# Mutating a minibinder against serine/threonine protein phosphatase 1

The target is serine/threonine protein phosphatase 1 from the Terrabacteria group, possibly a single domain of it.

Target sequence: MRRTIIIGDIHGCFDELLELLDEVDIQPDDLLVSVGDLVDRGPAPGAVVRLFRERPNSVVVMGNHERKHVREIFSYAQEITRLQLGDHYAETVEWMRALPYYFENEHVRVVHAAMLSGVPLSHQREEILCGSTRGERELTALFPDSYWHEHYTDTKPVVFGHHLTCSLV

Starting binder: MALVLDAEDPRTGRPLMIAIIVDDDGSLRLAMAGHRSSPVPIQGPEALRRAAEELERRLRRRR

Here is the predicted structure of the unmutated complex.
């Protein structure tokens, strides 16, 4: 496999996605991996979803925003996305339902929100991986005064999104 | 090492879309949306901060 390109949260921002793909000089044989959160808030969720659905060498990891659509946990953001997708909404949710909660290859791991060091990916809880409200509560109980990634000691890197920070680190 | 893909445009405070490039030898580079600049290498948590700072300097250029 030539390269793996891991994209942070997109939230319907298709123009920015295209700019980023141009910046990395995306190639057909590159594996394109999204950390999830393709939809909600931004202007063009349909185009974002279509890009990943139509690209053979791509993986989308389940984000908490996709999971909200699958579980029908609707607020303002999900209602707007449903209206933006129109007649394509139901089929898009079925596509979201099949998304994996993690990706791993020989070099990296990708999750949307978090994982626990020392626990095999197949044994991680979905709510922790995608950063649901329940998963966030469980992480706070485990790490009341710190962030989960400060306790990540595995040698293989993990790449994730979800959390807002004041800087890239 | 754990790498968070969550960044802000330093001028506006708005979220920036970023990417990690994993080359075939496992080396890591950082790229950001909206700039015609070469991706910057990452070689650990401190290198991620430095790569992000370099890209932010490029964002602040006039033009």
């Amino acid at each position: 496999m030539r390269r793996t390109i891991i994209i942070g949260d997109i939230h319907g921002c298709f123009d920015e996605l295209l700019e980023l793909l141009d910046e990395v000089d995306i190639q057909p044989d590159d594996l394109l991996v999204s950390v999830g959160d393709l939809v909600d808030r931004g202007p063009a969720p349909g185009a974002v979803v279509r890009l990943f659905r139509e690209r053979p060498n791509s993986v989308v990891v389940m984000g908490n925003h996709e999971r909200k659509h699958v579980r029908e946990i609707f607020s303002y953001a999900q209602e707007i996305t449903r209206l933006q997708l129109g007649d394509h909404y139901a089929e898009t949710v079925e596509w979201m339902r099949a998304l994996p909660y993690y990706f791993e290859n020989e070099h990296v791991r990708v999750v949307h929100a978090a994982m626990l060091s020392g626990v095999p990916l197949s044994h991680q809880r979905e709510e922790i991986l995608c950063g649901s409200t329940r998963g966030e509560r469980e992480l706070t109980a485990l790490f009341p005064d710190s962030y989960w990634h400060e306790h990540y000691t595995d040698t293989k890197p993990v790449v994730f999104g979800h959390h807002l920070t004041c800087s890239l680190v | 090492m754990a790498l968070v893909l969550d960044a802000e445009d330093p001028r506006t405070g708005r979220p920036l879309m970023i990417a990690i490039i994993v080359d075939d030898d496992g080396s890591l580079r950082l790229a950001m949306a909206g700039h015609r600049s070469s991706p910057v290498p990452i070689q650990g948590p401190e290198a991620l901060r430095r790569a992000a700072e370099e890209l932010e300097r490029r964002l602040r250029r006039r033009r």

All structures and binding outcomes here are computed predictions, and none comes from an experiment.

## The binder's strands and adjoining loops

Trial 1 applies A2E/V4E/I20V/R36F to the starting binder, which is the first reference. A2 rests on target H149 and Y152, V4 on target F160, I20 pairs its backbone with target I6, and R36 grazes target E23. Under these mutations, the interface is predicted to become weaker. Binder E2 gains target F160 but loses Y152, while E4 and V20 keep the old contacts. A charge may suit the aromatic patch around position 2 poorly.

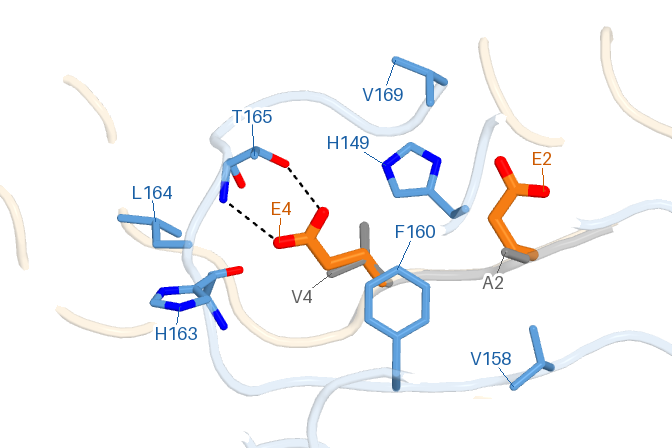
A2E and V4E near target H149 and F160, with old side chains gray, new ones orange and target residues blue. Each close-up shows one of several predicted models, with close polar atoms joined by dashes; only those that persist from model to model count as bonds in the text.

Trial 2 tests M17R/H35N/P41A. M17 lies against target I7, I10, E16, L17 and L20, H35 brushes target E23, and P41 has no lasting contact. The variant's affinity is estimated to be lower than the reference's. Binder R17 forms a salt bridge with target E19 but leaves the hydrophobic residues, and binder I18 loses its backbone bond to target G8. In this setting, the ion pair may not repay those losses.

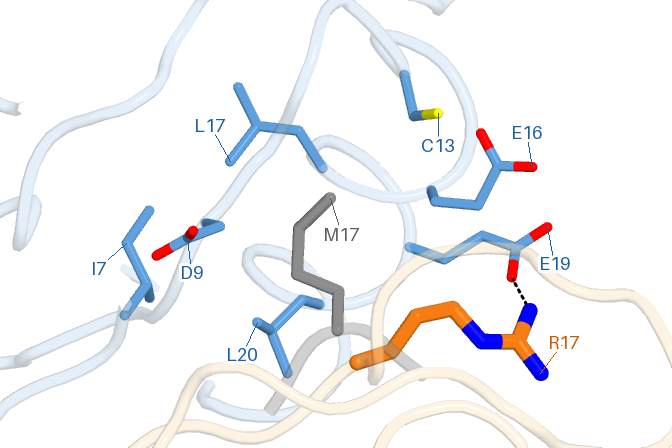
M17R beside target I7, E16, E19 and L20.

Trial 3 introduces V4E/E8V/L48F. V4 contacts target F160, E8 contacts target L164, and L48 skims target L168 and V169. The model suggests that affinity stays about where it was, so the reference stands. Binder V8 adds a backbone bond to target T165, and F48 meets target V169. E4 still lies on target F160, suggesting that position 4 tolerates a charge.

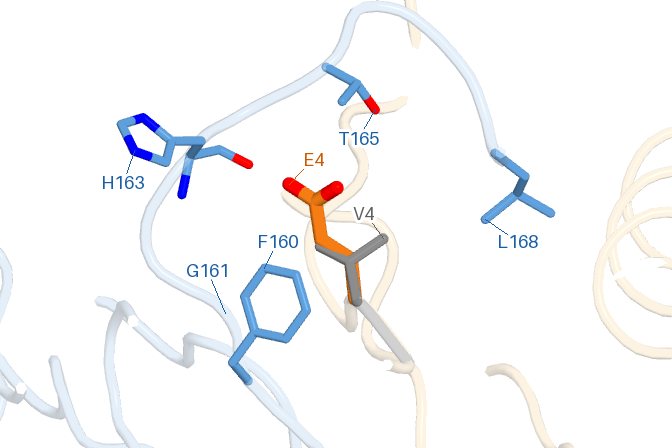
V4E near target F160, H163 and T165.

Trial 4 makes A2S/A19E/R49M. A2 sits against target H149 and Y152, A19 against target L20, and R49 has no regular partner. The computed binding call is greatly weakened relative to the reference. No reliable placement of the binder emerges, so the new contacts are unknown. A carboxylate pressed against the target's leucine is one plausible cause.

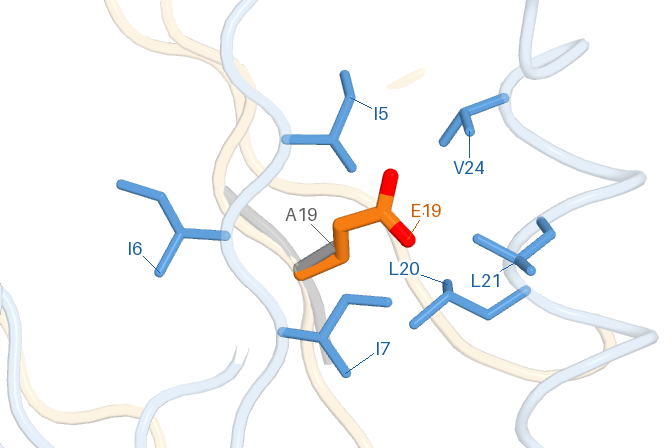
A19E among target I5, I7, L20 and V24.

Trial 5 examines L3Y/G26T/S37N. L3 bonds through its backbone to target V158 and F160 and lies against V159, while G26 and S37 only brush target H107 and E23, respectively. Introduced into this binder, the set is a large predicted setback for binding. The arrangement of the complex becomes uncertain. Tyrosine may be too bulky for the paired strands, although losing a flexible glycine could also matter.

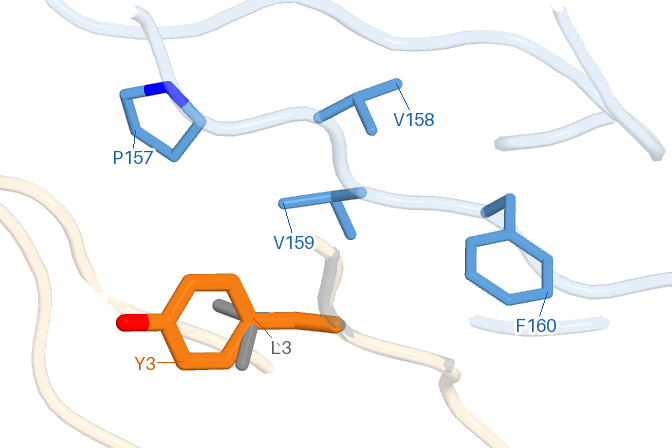
L3Y beside target P157, V158, V159 and F160.

Trial 6 combines V4E/I20V/A31M/S38E. V4 touches target F160, I20 pairs with target I6, A31 hardly reaches target L20, E23 and V24, and S38 lacks a stable contact. This sequence is expected to bind with roughly unchanged tightness, and it is not adopted. Binder M31 reaches target E23 and V24, perhaps offsetting the contacts that binder D6 and A52 lose. The apparent tolerance of V4E/I20V points to A2E or R36F as the problem in trial 1.

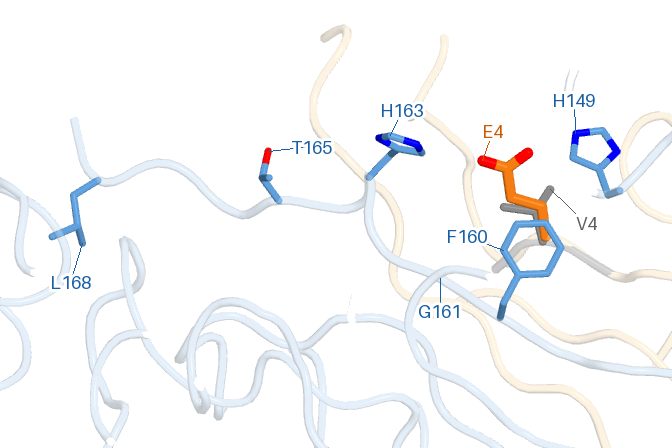
V4E with target H149, F160 and T165.

## The paired strands and the helix

Trial 7 applies V4P/A7L/L48Y. V4 lies on target F160, A7 on target L168, and L48 grazes target L168 and V169. Under these mutations, the interface is predicted to become stronger, and the variant becomes the reference. Binder P4 stays on target F160, while L7 and Y48 make no persistent contact. Binder L5 gains target F160, and binder I20 gains target V159. Proline may hold the strand in a favorable shape, but its contribution is not isolated.

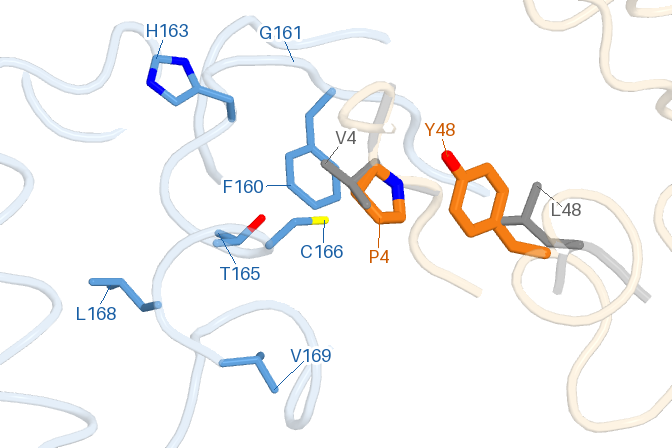
V4P and L48Y with target F160, L168 and V169.

Trial 8 tests L5N/A19V/I21V. L5 nestles among target I6, G8, V159 and F160, A19 meets target L20, and I21 meets target I5 and V24. The variant's affinity is estimated to be far lower than the reference's. No dependable binding geometry is found. Asparagine probably fits poorly in the leucine's hydrophobic site, although both valines also change side-chain size at the interface.

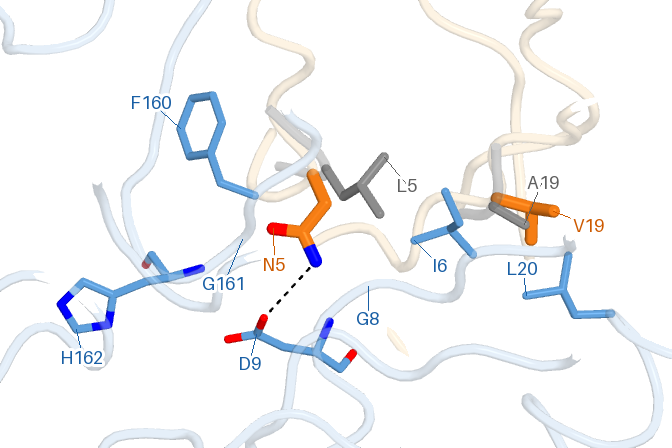
L5N and A19V near target I6, G8, L20 and F160.

Trial 9 introduces L3I/P4M/V22I. L3 pairs with target V158 and F160, P4 rests on target F160, and V22 contacts target T4, H107 and V108. The model suggests that affinity falls. Each new residue keeps its predecessor's contacts, and binder M4 adds target T165. However, the packing that binder L5 and I20 gained in trial 7 disappears, which would fit a role for proline in seating the strand.

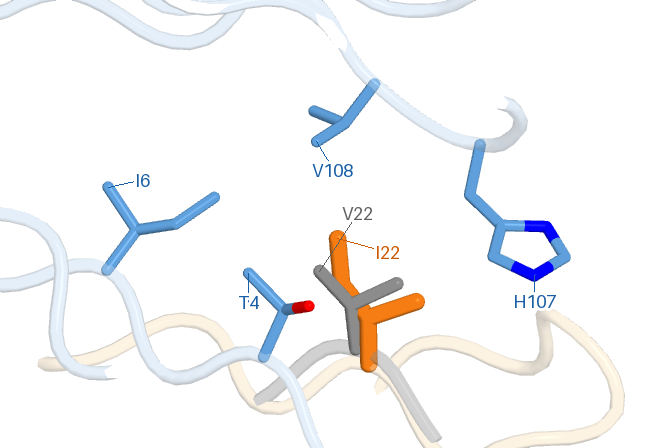
V22I among target T4, I6, H107 and V108.

Trial 10 makes M1K/G26S/L28R. Binder M1 forms a backbone bond with target V158, G26 skims target H107, and L28 lies against target P157. The computed binding call is greatly weakened. The binder has no trustworthy position, so any explanation is tentative. Charged side chains may be unwelcome near the target's proline, and G26 is replaced here as it was in trial 5.

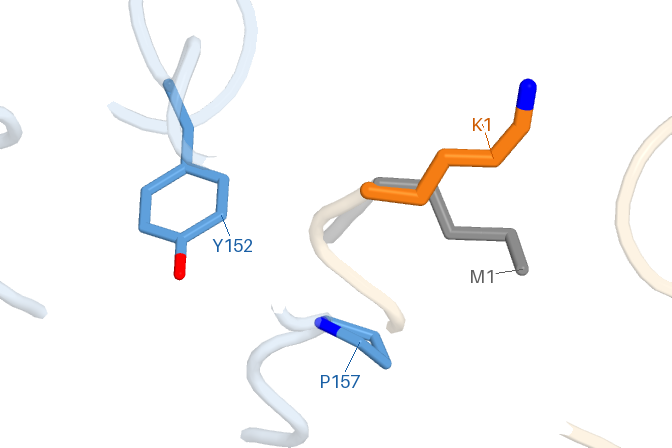
M1K near target Y152 and P157.

## The binder's loops

Trial 11 examines M17R/I18V/H35N/P41A. M17 touches target I7, I10, E16, L17 and L20, I18 has a backbone bond to target G8, and H35 and P41 lack consistent contacts. Introduced into this binder, the set is a predicted improvement, and all four mutations enter the reference. Binder R17 rests on target E16 and bonds to the backbone of target D9, N35 makes a backbone bond with target E23, and V18 retains only glancing contact. Arginine may suit this acidic neighborhood. The contrast with trial 2 could reflect I18V, the mutations inherited from trial 7, or both.

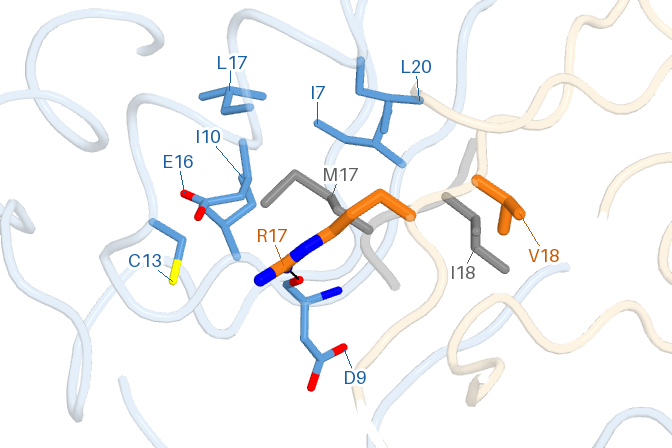
M17R and I18V near target I7, D9, E16 and L20.

Trial 12 combines E8V/Q43D/E56I. E8 leans on target L164, E56 on target L168, and Q43 has no regular partner. This sequence is expected to bind more tightly, and it replaces the reference. Binder V8 lies against target L164 and T165 and bonds to the T165 backbone. D43 makes no lasting contact, and I56 only brushes target L168, which binder R49 now reaches. Valine's preference for an extended backbone may help, but E8V brought no net predicted gain with its trial 3 partners.

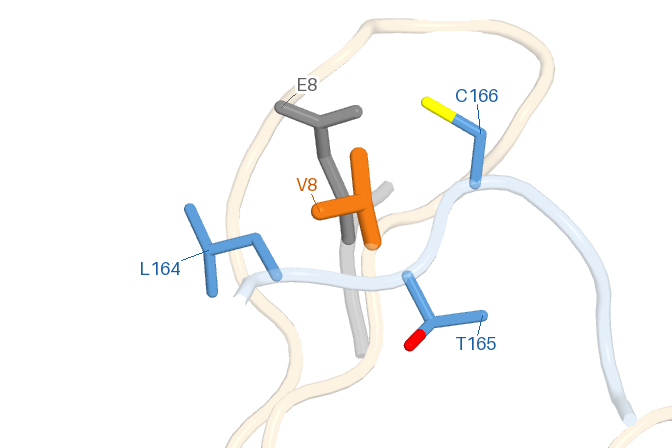
E8V beside target L164, T165 and C166.

## The binder's N-terminal segment

Trial 13 applies L3V/L5D/Y48A. L3 and L5 both contact target V159 and pair with the backbone of target F160, L5 also touches target I6, I7 and G8, and Y48 grazes target L168. Under these mutations, the interface is predicted to become much weaker. The binder shifts, leaving V3 and D5 only brushing target L164 and H163, respectively, and the N-terminal strand pairing is lost. The cost of burying aspartate in a hydrophobic site is a likely reason.

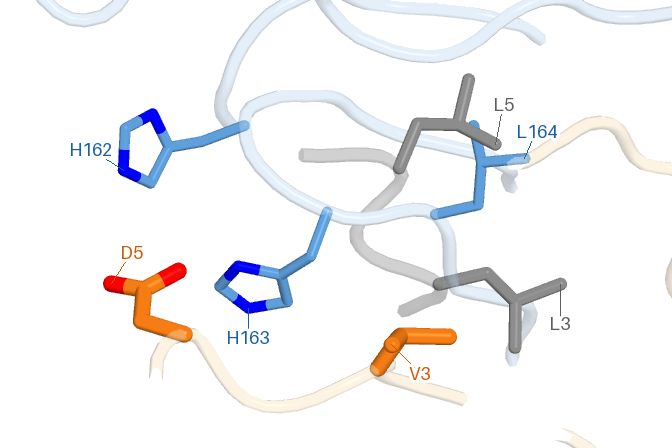
L5D and L3V near target H162, H163 and L164, with the reference binder overlaid.

Trial 14 tests L5P/D6N/A33V/Y48E. L5 fills its site beside target I6 and V159, and D6 bonds to the backbones of target D9, H162 and T165. A33 touches target E19 and L20, and Y48 skims target L168. The variant's affinity is estimated to be far lower than the reference's. Binder V33 keeps its contacts, but P5, N6 and E48 hold none. Proline lacks the amide hydrogen used in strand pairing and cannot fill space as leucine does, which may release this segment.

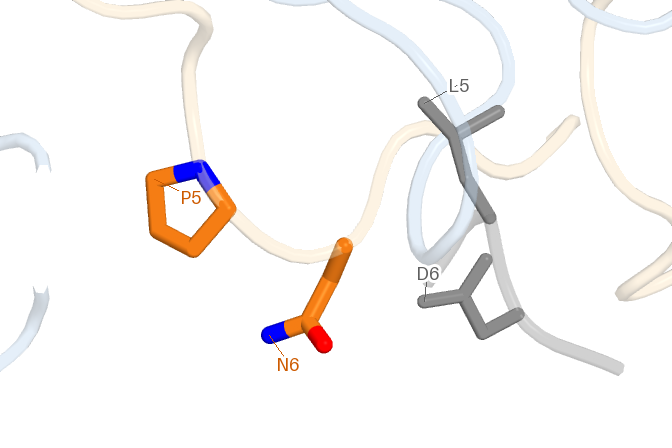
D6N and L5P, with the reference binder overlaid.

Trial 15 introduces A2E/P4E/A33R. A2 contacts target H149, Y152 and F160, P4 contacts target F160, and A33 contacts target E19 and L20. The model suggests that affinity drops. Binder E4 gains a hydrogen bond to target T165 and R33 a salt bridge to target E19, but E2 trades target F160 for V158, and binder I20 leaves target V159. The new polar bonds may not compensate for a charge at position 2 or the missing proline.

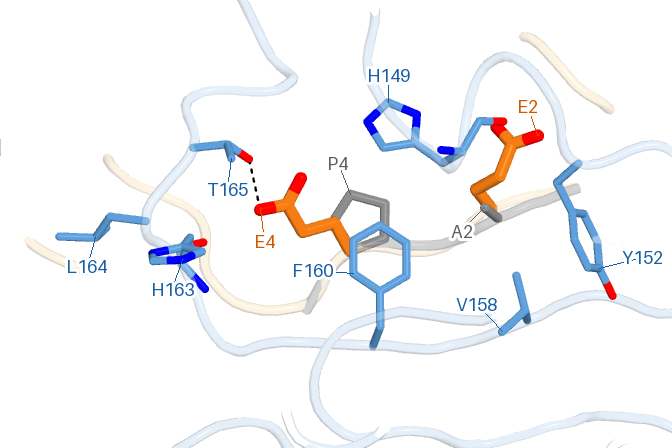
A2E and P4E with target H149, Y152, F160 and T165.

Trial 16 makes M1L/D6T/N35R. Binder M1 meets target P157 and V158, D6 bonds to target D9, H162 and T165, and N35 bonds to target E23. The computed binding call is weakened relative to the reference. Binder L1 preserves the methionine's contacts, T6 exchanges the aspartate's bonds for one to the backbone of target H163, and R35 only grazes target E23. The lost hydrogen bonds probably matter more than relieving the charge repulsion between binder D6 and target D9.

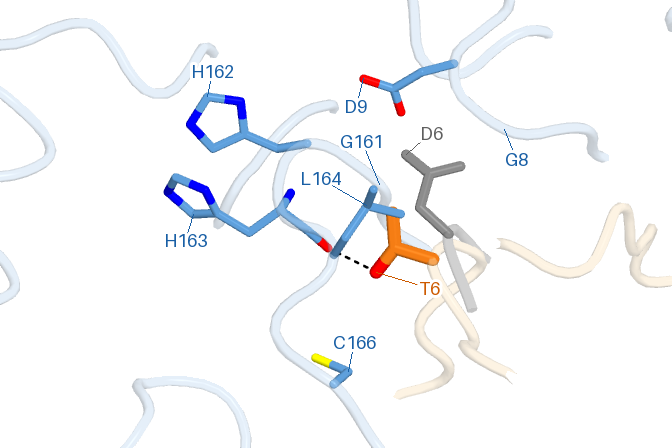
D6T among target D9, G161, H162, H163 and L164.

## What the target wants from a binder

The best design comes from trial 12 and carries V4P/A7L/E8V/M17R/I18V/H35N/P41A/Q43D/L48Y/E56I. It is predicted to bind far better than the starting binder, and its interface is modelled with confidence.

Final binder: MALPLDLVDPRTGRPLRVAIIVDDDGSLRLAMAGNRSSPVAIDGPEAYRRAAEELIRRLRRRR

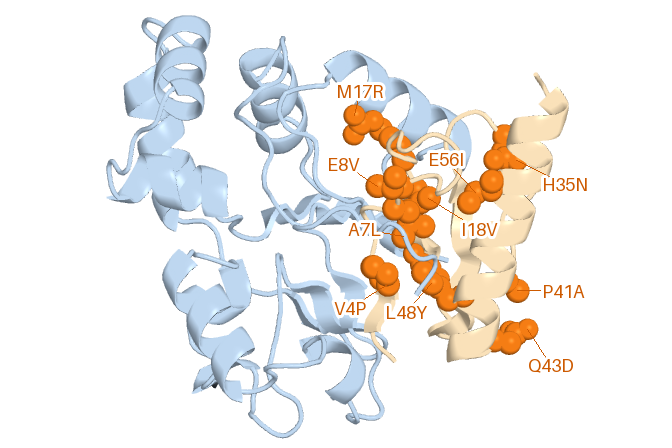
The final complex, with the target pale blue, the binder pale orange and side chains that differ from the start as orange spheres.

The predictions favor backbone pairing along two stretches of the target: binder M1, L3 and L5 with target V158 and F160, and binder I20 and V22 with target I6 and T4. They favor aliphatic side chains there, especially leucine at binder positions 3 and 5, along with small alanines at 2 and 19 and proline at 4 against target F160. In the binder's loops, they favor D6 for its hydrogen bonds, V8 beside target T165, and R17 and N35 facing the acidic target helix that carries E16 and E23.

The predictions argue against polar residues or proline at binder position 5, a bulky aromatic at 3, glutamate at 2 or 19, and replacing G26. They also suggest that a new salt bridge to target E19 does not justify sacrificing contacts elsewhere. Because every trial changes several residues together, each of these preferences remains an inference.